# Nanobody swaps against a DUF866 domain protein

Target, a DUF866 domain protein: MLSLILSAELTGVTGLRPQDSEEDPYYYTFKVQCTSCRETHPNWVSFNRFEQHEIPGSRGEANFVWKCRLCQKTHSASILAAPTAYADDEKRKGKKVIDLDCRGLEFTEFKPDGDWEAKGVESSTAFTGIDLADGEWYDYDEKAGDEVAIKEIAWDVKRA

Starting nanobody (VHH), numbered sequentially along the chain: QVQLQESGGGLVQPGGSLRLSCAASGFTFDDYAMNWVRQAPGEGREWVSSIDDFGDLKYYADSVKGRFTIARDNVKNTLYLLMDSLKSDDTAVYYCARGPDYGFTRRLDRFSWGQGTQVTVSS

This is the structural model for those sequences.
Amino acid sequence: MLSLILSAELTGVTGLRPQDSEEDPYYYTFKVQCTSCRETHPNWVSFNRFEQHEIPGSRGEANFVWKCRLCQKTHSASILAAPTAYADDEKRKGKKVIDLDCRGLEFTEFKPDGDWEAKGVESSTAFTGIDLADGEWYDYDEKAGDEVAIKEIAWDVKRA
Amino acid sequence: QVQLQESGGGLVQPGGSLRLSCAASGFTFDDYAMNWVRQAPGEGREWVSSIDDFGDLKYYADSVKGRFTIARDNVKNTLYLLMDSLKSDDTAVYYCARGPDYGFTRRLDRFSWGQGTQVTVSS
């Protein structure tokens, strides 16, 4: 079991999470490596937690299925639960976003492509369409009358 | 520019066979999963089949399992759909569609696609 870990400094916002629903799923973007042969896929791969694909030679399904060209083995990963929100009181402590049930592969790097959301700490002002690609984000909370920010963003993929 | 051009459609009797082709250009073909999608008259688009970048993993809609075969030729940058035991319900415009990356998705709004080729199955 691997976990995607987020640490960040939140100012004026809380509940940072991917915009993720069955109607509009978040696509997680990773670098992937075969644990047997250490072959790394040349490009980023992406998948969501809702779509299931059959695993060849099995009755099982997974969100991500990959056949390593070097060893010819079929590998898989699944996201079993909705993402966990990152709160403003975490103070840059690393917290899990998702758990990844990985079989024969591991993810070595994460890229926060796609839309994120958060809300004002006291105001509950909704912030959507948050782009984290540059490692920081700034906005203004009209109801609170103050600037908000997400900074010092760091990602890690660790054994749970 | 992504360019996908389907061919090989036509009129065929029930129980017949047909082979669709899709010529791909404007992108690195073997970096992407490829898909067939169809649209019957007055209907929404329906996913038919997907194939991974190397042609090793293949997936089919239940309505076509055992009758259709997806294949690709990465030397010729061509995607194929071999259709056997055709039924009147298979009548549709068939589209070649590129996925967003190596991964599989059935989210049609994530595809780039071609102009389509008409398949008509009638007695």

All structures and binding outcomes here were predicted by computation, and none was checked by experiment.

## 1. A33→S + R106→K

The first candidate, A33→S + R106→K, was a better predicted binder than the start and became the baseline. In CDR1, neither residue at position 33 made a stable target contact. In CDR3, K106 kept the backbone hydrogen bond to target E51. Binder D101 came to rest against target W44, while binder T105 lost its hydrogen bonds. These contacts did not explain the gain, and neither swap could be credited alone.

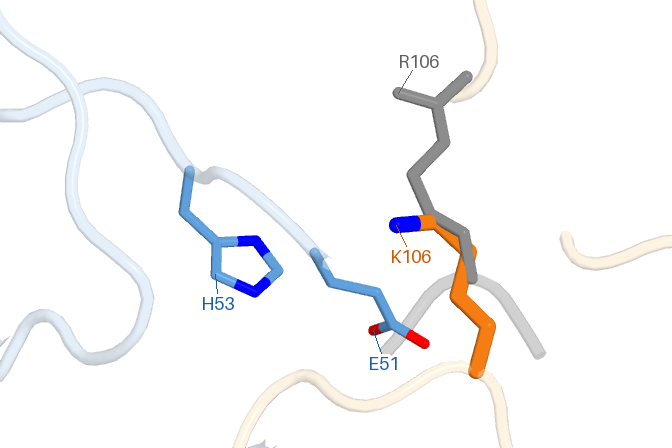
R106→K beside target E51 and H53, with the old side chain gray, the new one orange and target residues blue. These views use one predicted model apiece and draw its polar contacts as dashes; only those that persist from model to model count as bonds in the text.

## 2. R107→P

Predicted affinity fell with R107→P in CDR3, and the baseline stood. Proline lay against target Y27 as arginine had, but neighbouring binder K106 lost its backbone hydrogen bond to target E51. Proline restricts backbone geometry, which may have pulled the loop out of position.

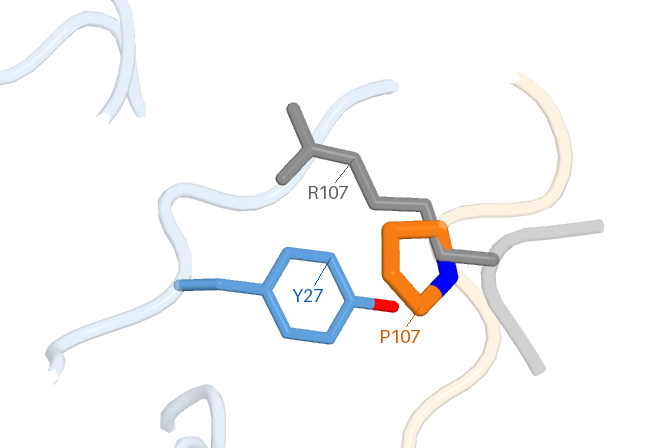
R107→P beside target Y27.

## 3. F104→W + T105→H

The CDR3 pair F104→W + T105→H was predicted to be damaging and was dropped. Tryptophan kept the contact with target H53, reached target F64 and hydrogen-bonded to the backbone of target V65. Histidine stayed on target Y27 and added a bond to target S46. However, the K106 backbone bond to target E51 disappeared, so fitting the larger rings may have disturbed the binder loop.

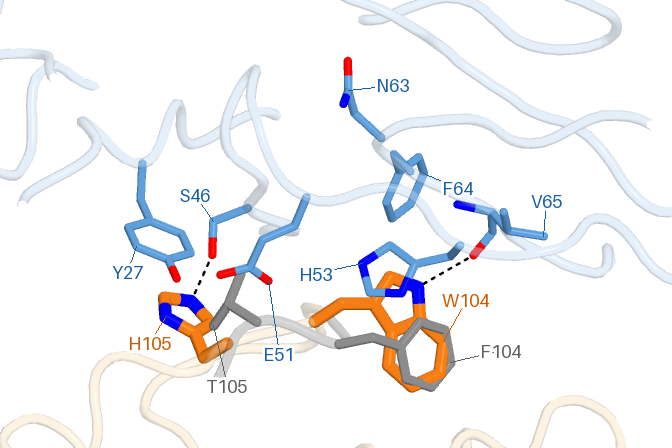
F104→W + T105→H among target Y27, S46, H53, F64 and V65.

## 4. L57→M + T105→I

L57→M + T105→I made a far poorer predicted binder than the baseline. In CDR2, leucine had nestled against target P56, V65, W66 and K67, and methionine kept all but K67. In CDR3, isoleucine still touched target Y27 but lacked threonine's hydroxyl. A looser fit at 57 or lost polarity at 105 could have contributed, though their effects were not separated.

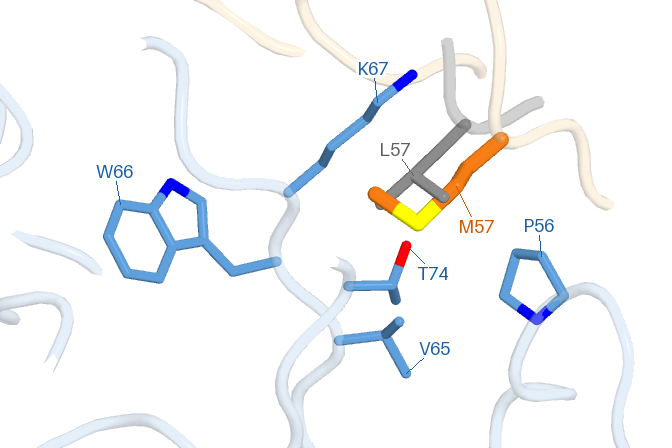
L57→M near target P56, V65, W66 and K67.

## 5. D30→T + Y59→V

With D30→T + Y59→V, predicted affinity fell, so neither swap was kept. In CDR1, T30 made a backbone hydrogen bond to target R69, which aspartate had only grazed. In CDR2, tyrosine had lain against target H53 and E54 and bonded to the E54 backbone, whereas the short, nonpolar valine scarcely reached H53. That loss seemed the likelier cause.

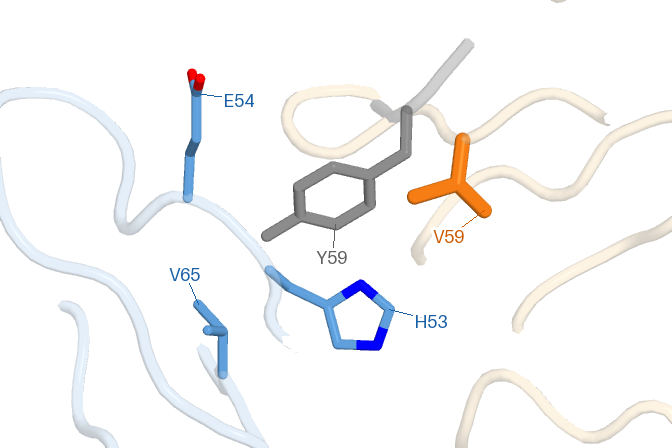
Y59→V near target H53, E54 and V65.

## 6. F104→W + R107→N

The candidate F104→W + R107→N was a poorer predicted binder and was set aside. Tryptophan again kept target H53 and bonded to the target V65 backbone, while asparagine replaced arginine's packing against target Y27 with a hydrogen bond. The nanobody shifted on the target, and binder D56 lost its salt bridge to target K67. The new bonds apparently did not make up for the rearrangement.

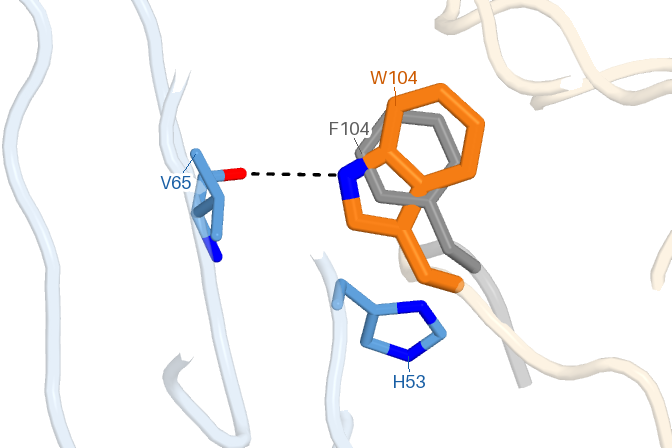
F104→W beside target H53 and V65.

## 7. L57→G

On its own, L57→G was predicted to be severely damaging, leaving the baseline in place. Where leucine had covered target P56, V65, W66 and K67, glycine only brushed P56. Binder D53 also lost its hydrogen bond to target H41. This largely hydrophobic patch appeared to need a side chain to fill it, and glycine may also have loosened CDR2.

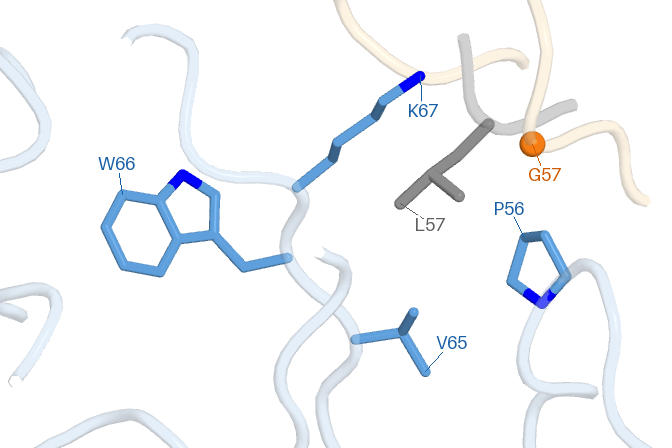
L57→G facing target P56, V65, W66 and K67.

## 8. F104→T

Predicted affinity fell steeply with F104→T, which was discarded. The phenyl ring had rested on target H53, but threonine made only glancing contact with target E51 and H53. Next door, binder T105 came away from target Y27. A small polar side chain probably offered too little surface to seat this stretch of CDR3.

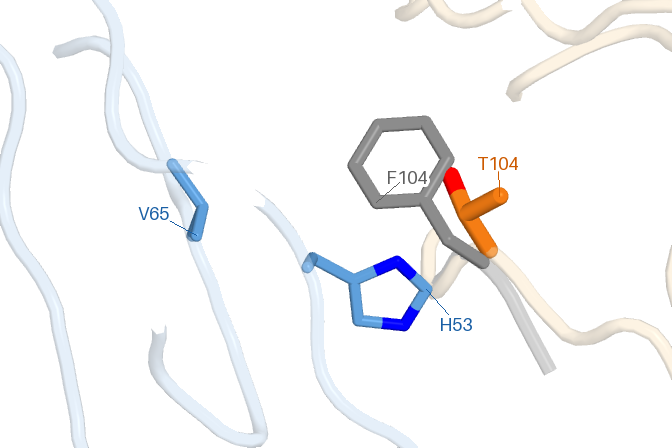
F104→T beside target H53 and V65.

## 9. D52→Q

D52→Q in CDR2 gave a poorer predicted binder than the baseline. Aspartate had hardly met target K67, and the longer glutamine hydrogen-bonded to the target V65 backbone. The nanobody moved, however, losing CDR1 contacts with target P42 and N43 and the salt bridge from binder D56 to target K67. The displacement likely cost more than the bond returned.

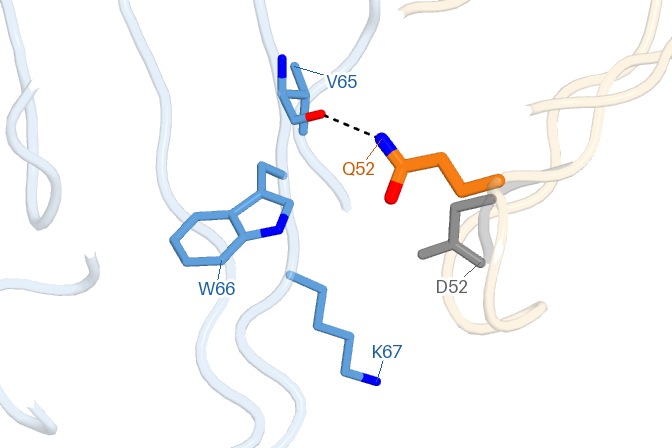
D52→Q near target V65, W66 and K67.

## 10. D30→F + Y59→N

Together, D30→F + Y59→N were predicted to be damaging and were not carried forward. F30 engaged target R69 more fully than aspartate had, through packing and a backbone hydrogen bond. N59 bonded to target H53 but gave up tyrosine's packing and its bond to the target E54 backbone. The resemblance to candidate 5 pointed to Y59, although position 30 changed both times.

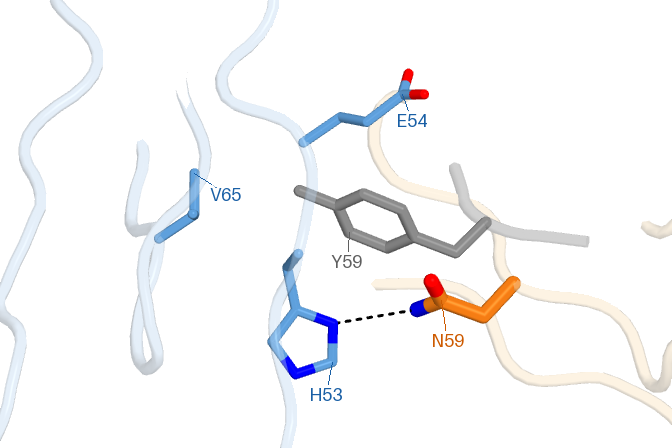
Y59→N near target H53, E54 and V65.

## 11. D56→A + L57→F

After D56→A + L57→F in CDR2, predicted affinity fell and the baseline held. Phenylalanine kept all of leucine's partners and added target T74. Alanine still touched target K67 but could not form aspartate's salt bridge with it. The missing charge pair may have outweighed the wider packing, or the ring may have fitted less well.

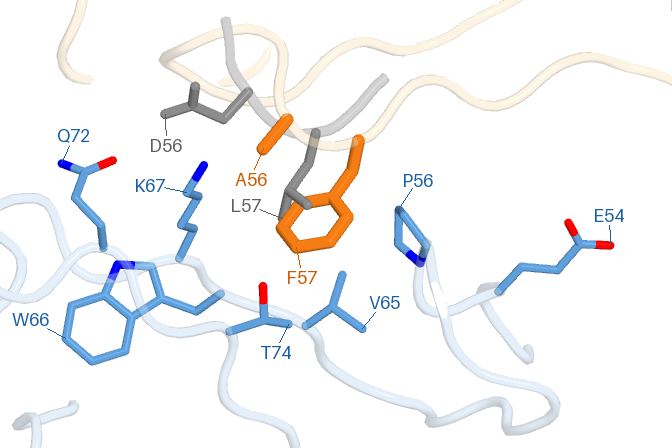
D56→A + L57→F among target P56, V65, W66, K67 and T74.

## 12. R107→K

R107→K was predicted to be advantageous and joined the baseline. Arginine had leaned on target Y27, whereas lysine lay against both target P25 and Y27. Hydrogen bonds also formed from the binder F104 backbone to target H53, from binder T105 to target Y27, and from binder D101 to target S46. The slimmer side chain, still positive, seemingly let CDR3 settle more snugly.

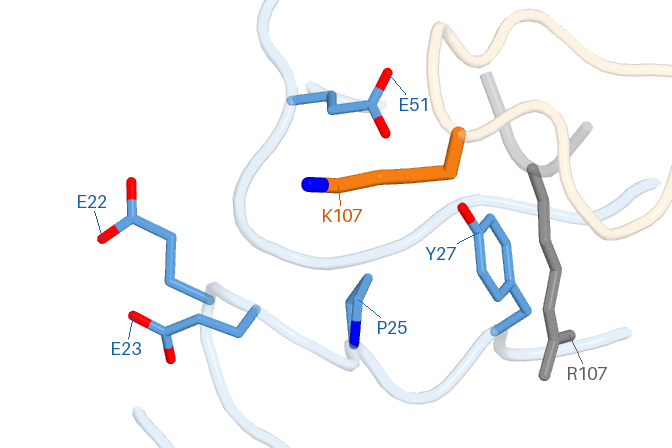
R107→K near target E22, E23, P25 and Y27.

## 13. F104→I

Against the new baseline, F104→I was a poorer predicted binder and was not kept. Isoleucine preserved both the packing and the backbone bond with target H53, though binder L57 lost touch with target K67. The contacts explained little, but a flat ring may suit the histidine better than a branched chain does.

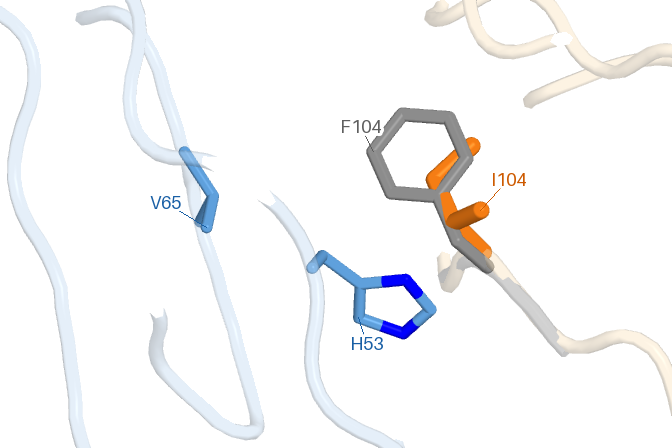
F104→I beside target H53 and V65.

## 14. K107→R + F111→Y

Predicted affinity fell with K107→R + F111→Y in CDR3, so the baseline kept its lysine. Position 111 had no lasting target contact with either ring. Arginine retained target Y27 but lost P25, and hydrogen bonds from binder F104 and T105 to target H53, Y27 and E51 vanished. This largely mirrored candidate 12, suggesting that the return to arginine contributed.

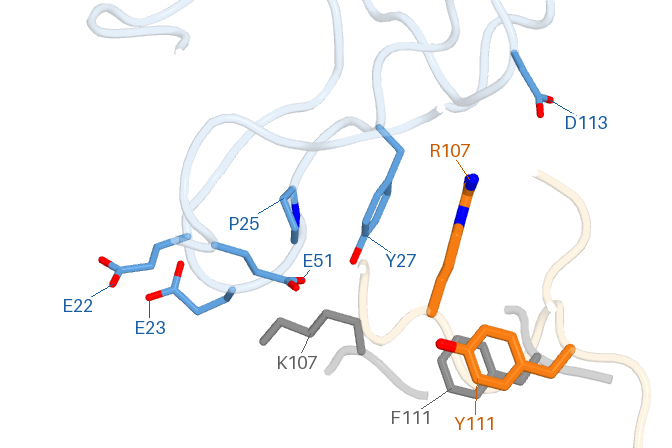
K107→R + F111→Y with target P25, Y27, E51 and D113.

## 15. D31→H

With D31→H in CDR1, predicted affinity rose, and this candidate became the baseline. Aspartate had touched target P42. Histidine spanned target P42 and N43, and its backbone hydrogen-bonded to N43. Binder Y102 also gained a bond to the target V65 backbone. The polar ring probably covered this target loop better than the short carboxylate had.

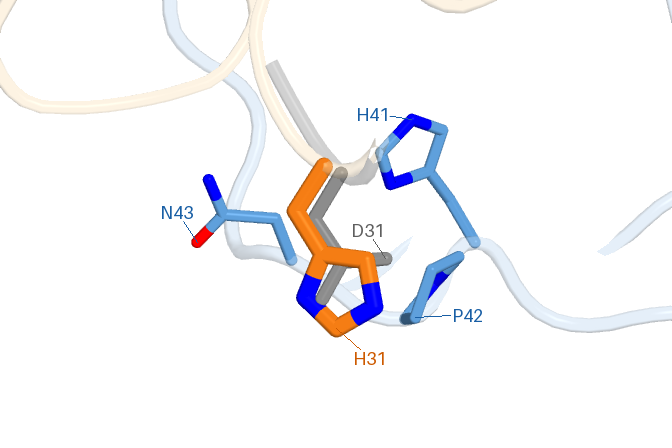
D31→H beside target H41, P42 and N43.

## 16. R110→T

R110→T in CDR3 was predicted to be strongly damaging and was rejected. Arginine had lain against target Y27, while threonine found no stable partner. Binder H31, D101 and Y102 also lost hydrogen bonds to target N43, S46 and V65, respectively. Arginine's long reach to the aromatic ring may therefore have steadied the wider interface.

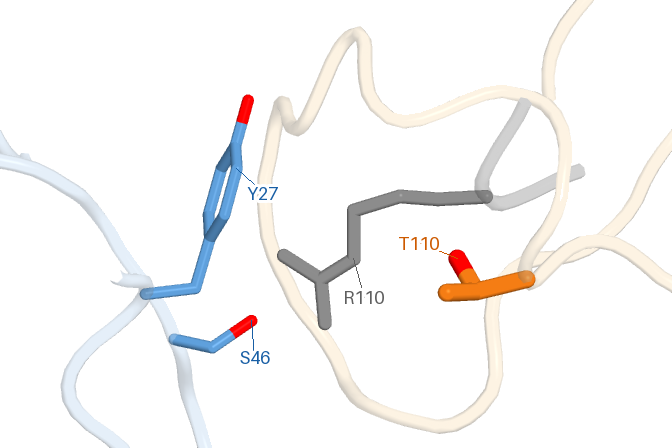
R110→T with target Y27 and S46.

## The best design and what the predictions favor

Candidate 15 was the best overall, carrying D31→H + A33→S + R106→K + R107→K. It was a far better predicted binder than the start, with a confidently modelled interface.

Final sequence: QVQLQESGGGLVQPGGSLRLSCAASGFTFDHYSMNWVRQAPGEGREWVSSIDDFGDLKYYADSVKGRFTIARDNVKNTLYLLMDSLKSDDTAVYYCARGPDYGFTKKLDRFSWGQGTQVTVSS

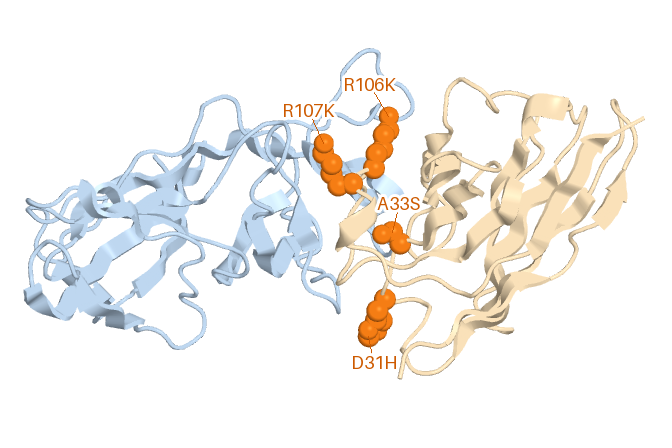
The whole final complex, with the target pale blue, the binder pale orange and side chains that differ from the start as orange spheres.

In CDR2, the predictions favor leucine at 57 on the hydrophobic patch of target P56, V65 and W66. Paired swaps suggest, less firmly, aspartate at 56 opposite target K67 and tyrosine at 59 across target H53 and E54. In CDR1, histidine at 31 is preferred to aspartate against target P42 and N43.

In CDR3, they favor phenylalanine at 104 on target H53, with lysine at 107 and arginine at 110 around target Y27. Binder T105 supplies hydrogen bonds to target Y27 and E51. Binder D101 and Y102, never varied, sit along target W44 to S46, with the tyrosine also contacting target H41, F64 and W66.

The predictions weigh most heavily against small side chains at binder positions 57, 104 and 110, and they also disfavor proline at 107. Extra contacts are not enough in themselves: candidates that gained a hydrogen bond while shifting the nanobody or breaking the salt bridge to target K67 were poorer predicted binders.